# Reshaping a nanobody against a DUF86 protein

The surface this nanobody covers is mostly helical, with a stretch of loop at its edge, and it mixes greasy side chains with polar and charged ones. It belongs to our target, a bacterial DUF86 domain-containing protein. However plausible they look, the structures and binding effects here are computed, not measured.

Target sequence: MSSKPRKWKFRLRHVLEAIDRIEAYTSGLTVDQMAADRQRLDAVVWNLTVIGEAVRHIPDTVVSSYPEVPWSQMRGIRNRIVHEYDRLDTDIIWNVVQNELPPLIPVLQRILLEAAE

Starting nanobody: EVQLLESGGGLVQAGDSLRLSCAASGRTSSIYLMGWFRQAPGKEREFVAAISSFSGSTYYADSVKGRFTISRDNAKNTVYLQMNSLKPEDTAIYYCAASDKLLGPQPMRESDVDYWGQGTQVTVSS

Predicted complex (target, then binder):
């Protein structure tokens, strides 16, 4: 039993905050509108990097306790978006934003609640 | 390197059910998508179903929607295809497929597949 706040919970909150920012940056757009805005794309990609970095700091004990979470895929998410010659694959980014990130939210929120002291 | 091993194929009657399994081994942490294709004799291999290892989202070919269900057990790196209400036209070799790419356009295309299983025969007699 820890007498101090667990640092890995802050890492999960960082993941959730990054997902929320990505949603805010892309809400109400079409894929073409997102693709035309390089500054917005860079901000989305940065937040995907934040997700990967935050997950790198999650202890192995937490990782093994929640095998339903795609930890290694989350660590590598940015690298799967960068295509040949450092091009951003906007269709893959759009699919990640629309379909892959939102289902993680309730799973991660539940983990934070279960680990509450 | 990822290896995929299918099981559960066989001979059944029209209207029966079958469950296919695909166990992944090796460097499975890079796998973002797993699914099933099938190939009937003399035909091109076609997409059946896929499930994201990232989100758990599922995708089905129109010909199997409502009859087939794909599911996963991440702890075992195993994907299942529950096939209900089988028809003679479902007769094919079923191939497990895996991709180390995030989801692109759906349904999954053959060009998106990085790893194939050896296939398991499903035969549905009338």
């Amino acid at each position: 039993m820890s007498s101090k706040p667990r640092k890995w919970k802050f890492r999960l909150r960082h993941v959730l905050e990054a997902i929320d920012r990505i949603e805010a940056y892309t809400s109400g757009l079409t894929v073409d509108q997102m693709a035309a805005d390089r500054q917005r794309l860079d901000a989305v990609v940065w937040n995907l990097t934040v997700i990967g970095e935050a997950v790198r700091h999650i202890p192995d004990t937490v990782v093994s306790s929640y095998p339903e979470v795609p930890w290694s895929q989350m660590r590598g998410i940015r690298n799967r978006i960068v295509h040949e010659y450092d091009r951003l694959d906007t269709d893959i980014i759009w699919n990640v934003v629309q379909n892959e990130l939102p289902p993680l939210i309730p799973v991660l929120q539940r983990i934070l609640l279960e680990a509450a002291e | 390197e990822v290896q995929l091993l299918e099981s559960g194929g066989g001979l059944v009657q029209a209207g029966d059910s079958l469950r296919l399994s695909c166990a992944a081994s090796g460097r499975t942490s890079s796998i973002y998508l797993m699914g099933w294709f099938r190939q009937a004799p003399g035909k091109e291999r076609e997409f059946v179903a896929a499930i994201s290892s990232f989100s758990g989202s599922t995708y089905y070919a129109d010909s199997v929607k409502g009859r087939f269900t794909i599911s996963r057990d991440n702890a075992k790196n195993t994907v299942y295809l529950q096939m209900n209400s089988l028809k003679p036209e479902d007769t094919a070799i079923y191939y497990c497929a895996a991709s180390d790419k995030l989801l692109g356009p759906q349904p999954m295309r053959e060009s998106d597949v990085d790893y194939w299983g050896q296939g398991t025969q499903v035969t549905v007699s009338s």

Numbering runs sequentially along each chain, rather than by an antibody scheme. Target residues are always labelled as such; all others are the binder's. Each round makes swaps in the current lead, the best design so far.

## Round 1: S30P/S53E

S30 in CDR1 has no steady partner, while S53 in CDR2 grazes target P70 and Q73. Does S30P/S53E improve binding over the start?

Result: Yes, predicted binding improves, and this becomes the current lead. P30 rests against target S72 and Q73, while E53 keeps the same glancing contacts. Proline may add surface and stiffen the loop, though neither swap is tested alone.

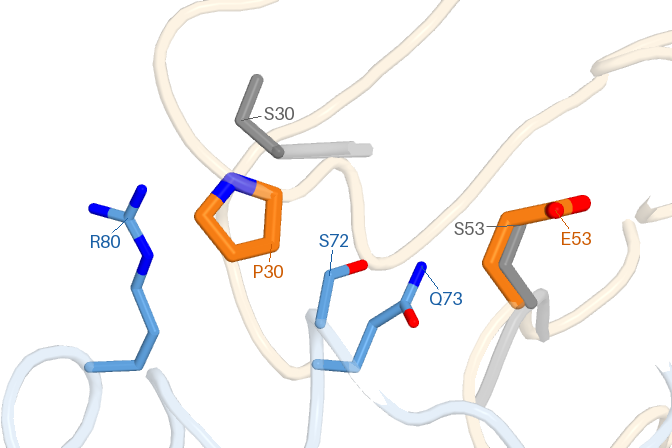
S30P/S53E near target S72, Q73 and R80, with old side chains gray, new ones orange and target residues blue. Only one of the repeated predictions is pictured each time, with dashes for its possible hydrogen bonds; the text follows the consensus of the predictions, so the two can differ.

## Round 2: P30K/D100K

P30 leans on target S72 and Q73. D100 in CDR3 lies against target R80 and hydrogen-bonds to it through its backbone. Does P30K/D100K favour or disfavour complex formation?

Result: The complex is strongly disfavoured in the prediction, with no reliable binding pose. Lysine may repel target R80, but losing the proline could matter too.

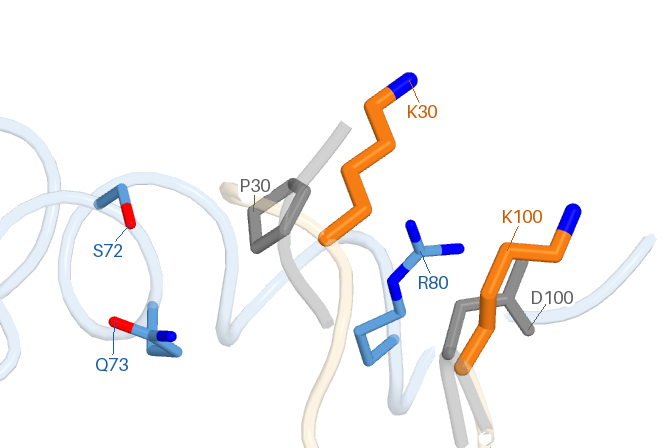
P30K/D100K overlaid on the earlier pose, with target S72, Q73 and R80.

## Round 3: F54Y

F54 in CDR2 nestles among target P70, Q73, M74, I77, E100, L101 and L104. Weaker or stronger: the binder with F54Y?

Result: Much weaker, as modelled, and no convincing complex emerges. Tyrosine adds only a hydroxyl, which this largely hydrophobic pocket probably has neither room nor a partner for.

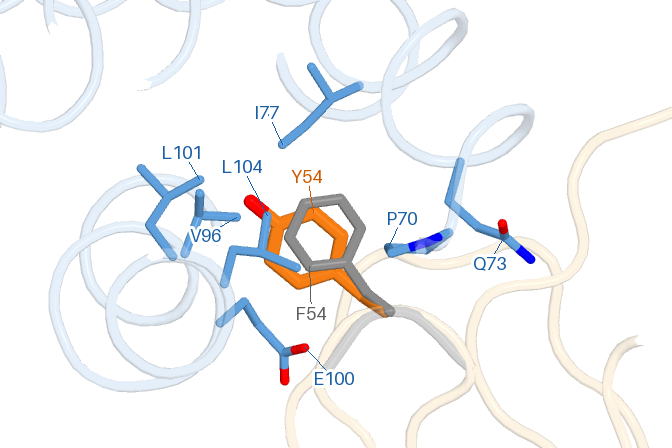
F54Y on the earlier pose, amid target P70, Q73, I77, E100 and L104.

## Round 4: F54L

The same phenylalanine, seated against target M74, I77 and their neighbours, now becomes leucine. Does F54L bind better than the current lead?

Result: Yes, predicted binding improves, and the swap stays. L54 touches target P70, Q73, M74, I77 and E100 but no longer reaches target L101 or L104. Elsewhere, E53 settles against target Q73 and L102 loses target I77. A smaller, still greasy side chain may simply fit more comfortably.

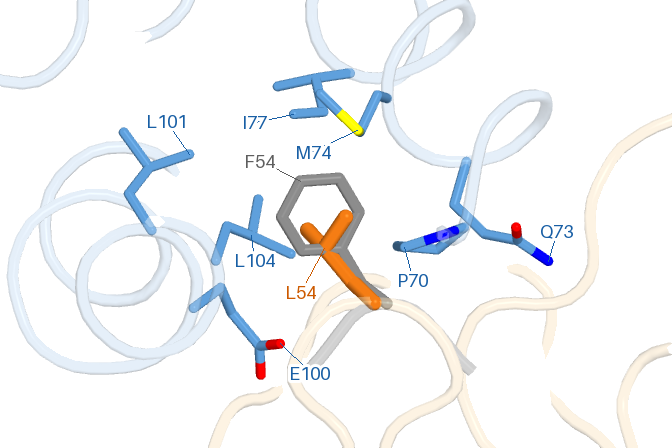
F54L among target P70, Q73, M74, I77, E100, L101 and L104.

## Round 5: P30N/I31L

In CDR1, P30 sits against target S72 and Q73, and the I31 backbone hydrogen-bonds to target Q73. Is complex formation favoured or disfavoured by P30N/I31L?

Result: Neither; predicted binding is about the same, so the current lead stands. L31 keeps the backbone bond, N30 merely brushes target R80, and framework residue A75 loses target P67. The proline's contacts seem dispensable, unless leucine compensates.

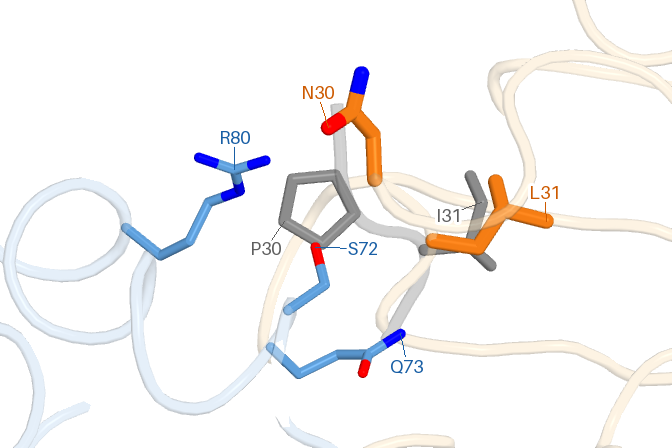
P30N/I31L beside target S72, Q73 and R80.

## Round 6: Y32S/D100I

Y32 in CDR1 hydrogen-bonds to the backbone of target Q73, G76 and I77 and lies against target Q73 and R80. The D100 backbone bonds to that arginine. Weaker or stronger with Y32S/D100I?

Result: Far weaker in the prediction, with no dependable pose. Serine is probably too short to replace tyrosine's bonds, and isoleucine removes a negative charge near target R80. Either could be responsible.

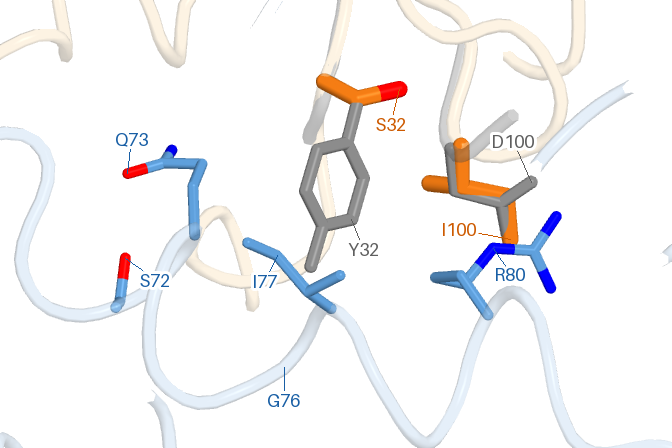
Y32S/D100I placed on the earlier pose, with target Q73, G76, I77 and R80.

## Round 7: R27Q/S52K

R27 in CDR1 skims target Q73, while S52 in CDR2 hydrogen-bonds to target E100. Does R27Q/S52K improve on the current lead?

Result: No, predicted binding falls sharply and the binder's placement is uncertain. Lysine might seem a natural partner for glutamate, but it may be too long for a spot where serine already reaches. R27Q could also contribute.

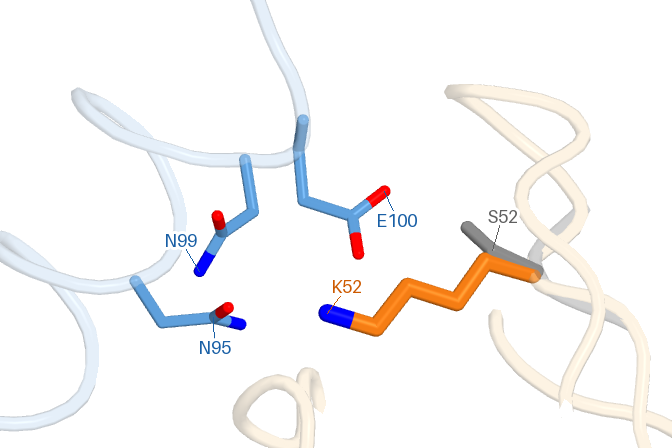
S52K superimposed on the earlier pose, near target N95, N99 and E100.

## Round 8: I31P

I31 holds target Q73 through a backbone hydrogen bond. Does I31P favour or disfavour the complex?

Result: The modelled complex is heavily disfavoured and has no settled arrangement. Proline lacks an amide hydrogen and restricts the backbone, so it may disrupt that bond or bend CDR1 out of shape.

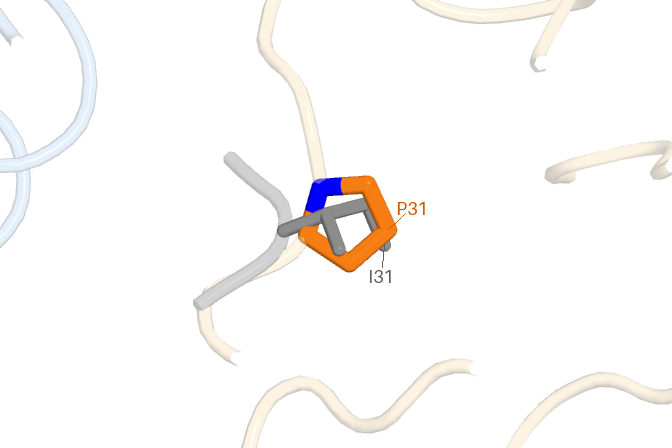
I31P, with no target residue near enough to be drawn.

## Round 9: I31L/S57N

I31 makes its backbone bond to target Q73, and S57 in CDR2 only just reaches target N99. Weaker or stronger: the binder with I31L/S57N?

Result: Stronger, by prediction, and both swaps join the current lead. L31 preserves its bond, and N57 hydrogen-bonds to the backbone of target N99. In CDR3, P105 gains contact with target N95 while L102 loses target I92. Asparagine's longer reach is a plausible explanation, though the credit cannot be divided.

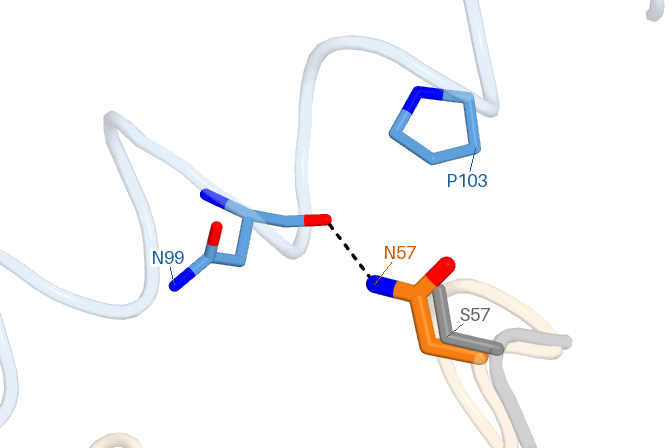
S57N beside target N99 and P103.

## Round 10: L54Y

L54 occupies the pocket formed by target P70, Q73, M74, I77 and E100. Does L54Y improve binding over the current lead?

Result: No, computed binding declines steeply, leaving no credible pose. Tyrosine has now fared badly in place of both phenylalanine and leucine, which again suggests its polar tip is unwelcome.

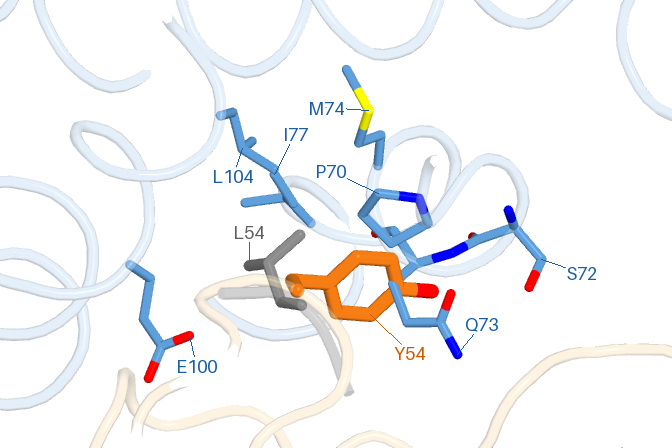
L54Y overlaid on the earlier pose, among target P70, Q73, M74, I77 and E100.

## Round 11: L54W/S55W

Next to L54 in its pocket, S55 hydrogen-bonds to target E100 through both backbone and side chain, and touches target P103. Is complex formation favoured or disfavoured by L54W/S55W?

Result: Strongly disfavoured, as modelled, with no clear docking position. Two tryptophans probably overcrowd the site, and the serine hydroxyl is lost as well.

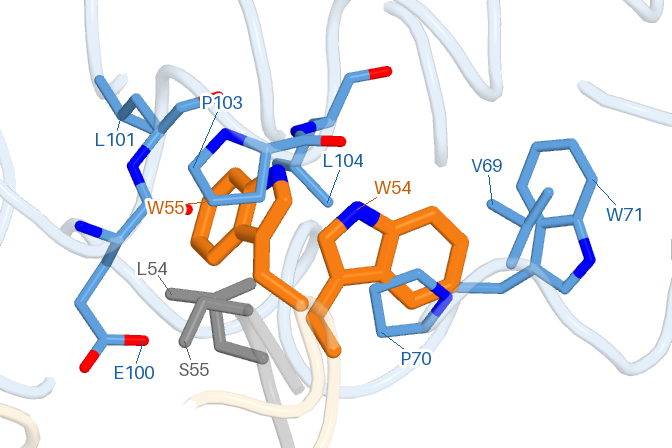
L54W/S55W on the earlier pose, with target P70, W71, E100, P103 and L104.

## Round 12: P30Y/L54N

P30 meets target S72 and Q73, while L54's partners include the hydrophobic target M74 and I77. Weaker or stronger with P30Y/L54N?

Result: Predicted binding is much weaker, and the pose is unresolved. Asparagine is close to leucine in size, but burying its polar amide is likely costly. The bulky tyrosine may add trouble of its own.

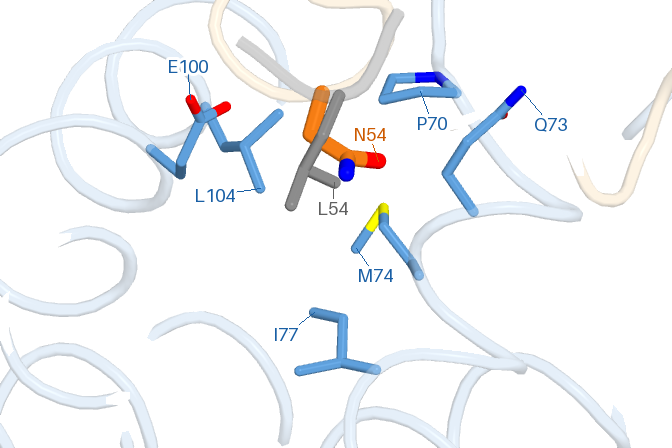
L54N set on the earlier pose, amid target P70, Q73, M74, I77 and E100.

## Round 13: L31H

L31 contacts target Q73 through its backbone hydrogen bond. Does the L31H version bind better than the current lead?

Result: No, it is expected to bind far worse, and no trustworthy pose appears. The contacts do not explain this, since histidine could make the same backbone bond.

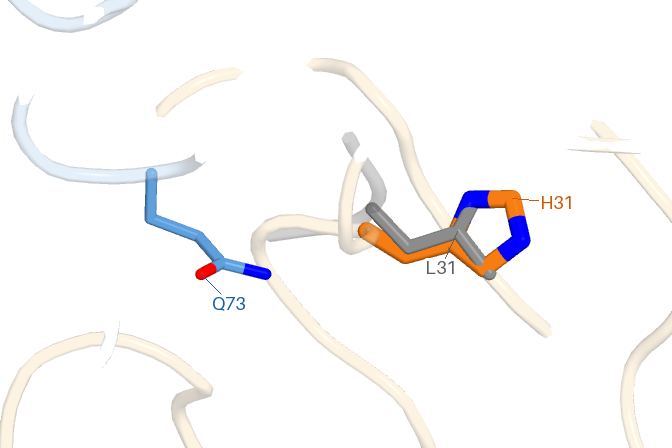
L31H next to target Q73.

## Round 14: L31F/L103Q

Both leucines hydrogen-bond through their backbones, L31 to target Q73 and L103, in CDR3, to target N95. Does L31F/L103Q favour or disfavour the complex?

Result: It is greatly disfavoured in the prediction, without a well-defined pose. Backbone contacts again offer no direct explanation; perhaps one or both leucines help shape their loops.

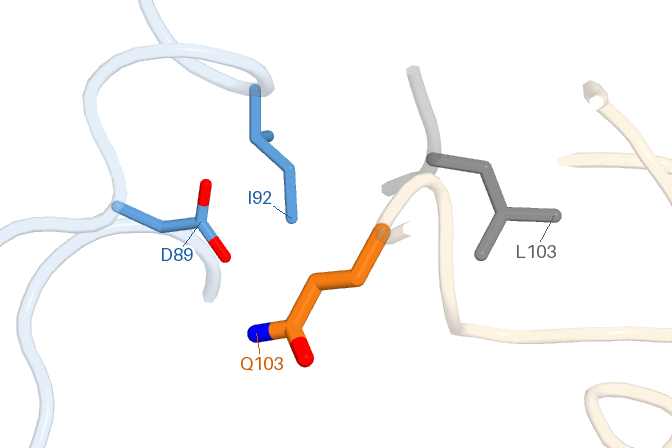
L103Q superimposed on the earlier pose, near target D89 and I92.

## Round 15: Y59L

Y59 in CDR2 makes only fleeting contact with target E100. Weaker or stronger: the binder with Y59L?

Result: Neither; predicted binding is on a par, and the current lead keeps Y59. L59 has no steady target partner, suggesting that this peripheral position contributes little.

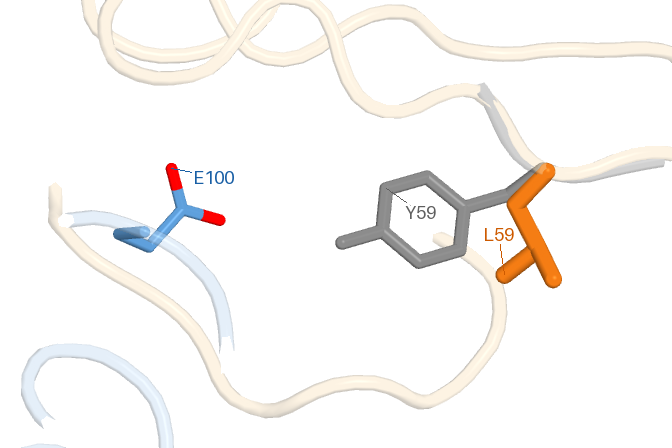
Y59L near target E100.

## Round 16: L102H

In the current lead, L102 in CDR3 tucks against target I77, R80 and V96. Does L102H improve binding?

Result: No, modelled binding drops a long way, with no reliable placement. A flat, polar histidine probably suits the greasy target I77 and V96 poorly.

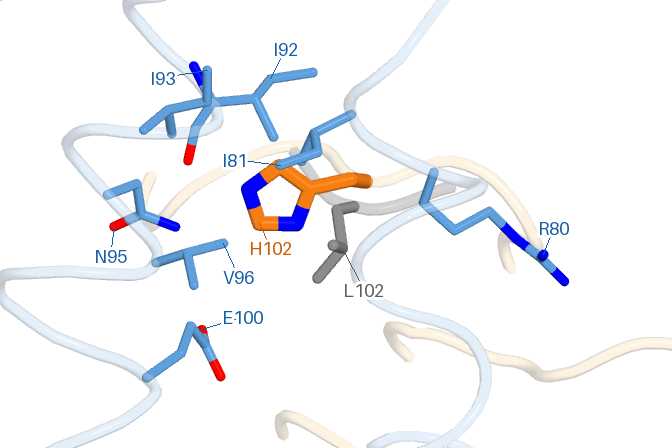
L102H on the earlier pose, with target I77, R80, I81, I92 and V96.

## Round 17: S52I/L54I

S52 hydrogen-bonds to target E100, and L54 sits among target P70, Q73, M74, I77 and E100. Is complex formation favoured or disfavoured by S52I/L54I?

Result: Strongly disfavoured, by prediction, and no convincing pose remains. I52 has no hydroxyl to offer, while I54 branches closer to the backbone than leucine and may fit poorly. Their effects cannot be separated.

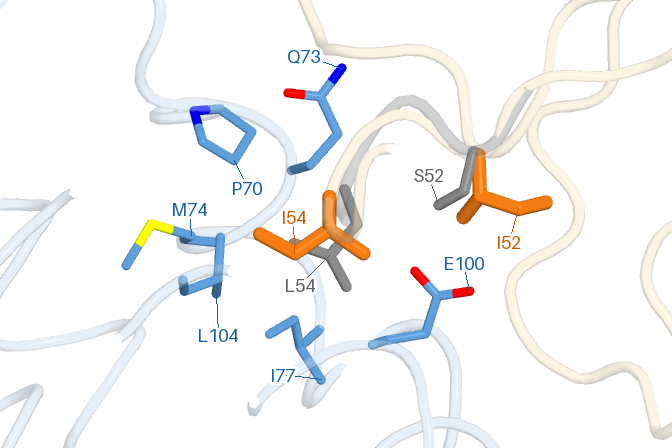
S52I/L54I overlaid on the earlier pose, with target P70, Q73, M74, I77 and E100.

## The final design

The overall best is the round 9 design, carrying S30P/I31L/S53E/F54L/S57N. It is predicted to bind far better than the start, and its interface is confidently modelled.

Final nanobody: EVQLLESGGGLVQAGDSLRLSCAASGRTSPLYLMGWFRQAPGKEREFVAAISELSGNTYYADSVKGRFTISRDNAKNTVYLQMNSLKPEDTAIYYCAASDKLLGPQPMRESDVDYWGQGTQVTVSS

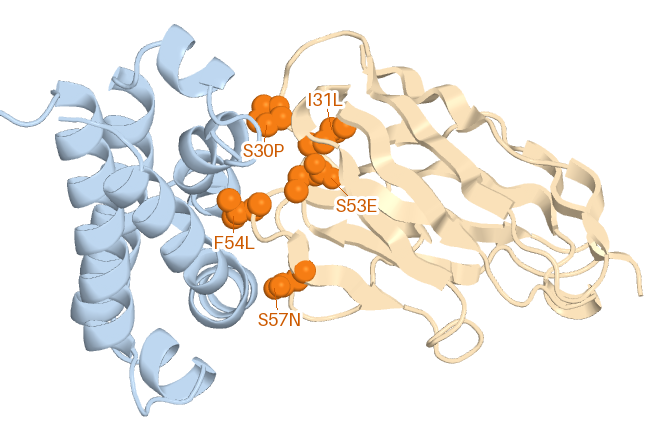
The final complex, with the target pale blue, the binder pale orange and side chains that differ from the start as orange spheres.

## What this target wants

The predictions favour a medium-sized hydrophobic side chain at binder position 54, against target P70, M74 and I77, with leucine ahead of phenylalanine. Around it, the best design uses small polar residues: S52 and S55 bond to target E100, and N57 to the backbone of target N99.

In CDR1, the favoured arrangement has an aliphatic residue at 31 and Y32 bonding to the target helix, with P30 alongside but apparently replaceable. CDR3 supplies a greasy L102, plus backbone bonds from D100 to target R80 and from L103 to target N95. Framework N74 and A75 meet the target's P67–E68 loop.

The predictions argue against tyrosine at 54, proline or histidine at 31, and histidine at 102. Replacing Y32, S52, S55 or D100 also looks risky, though that evidence comes only from paired swaps. Overall, they favour snug hydrophobic contacts ringed by hydrogen bonds over added bulk.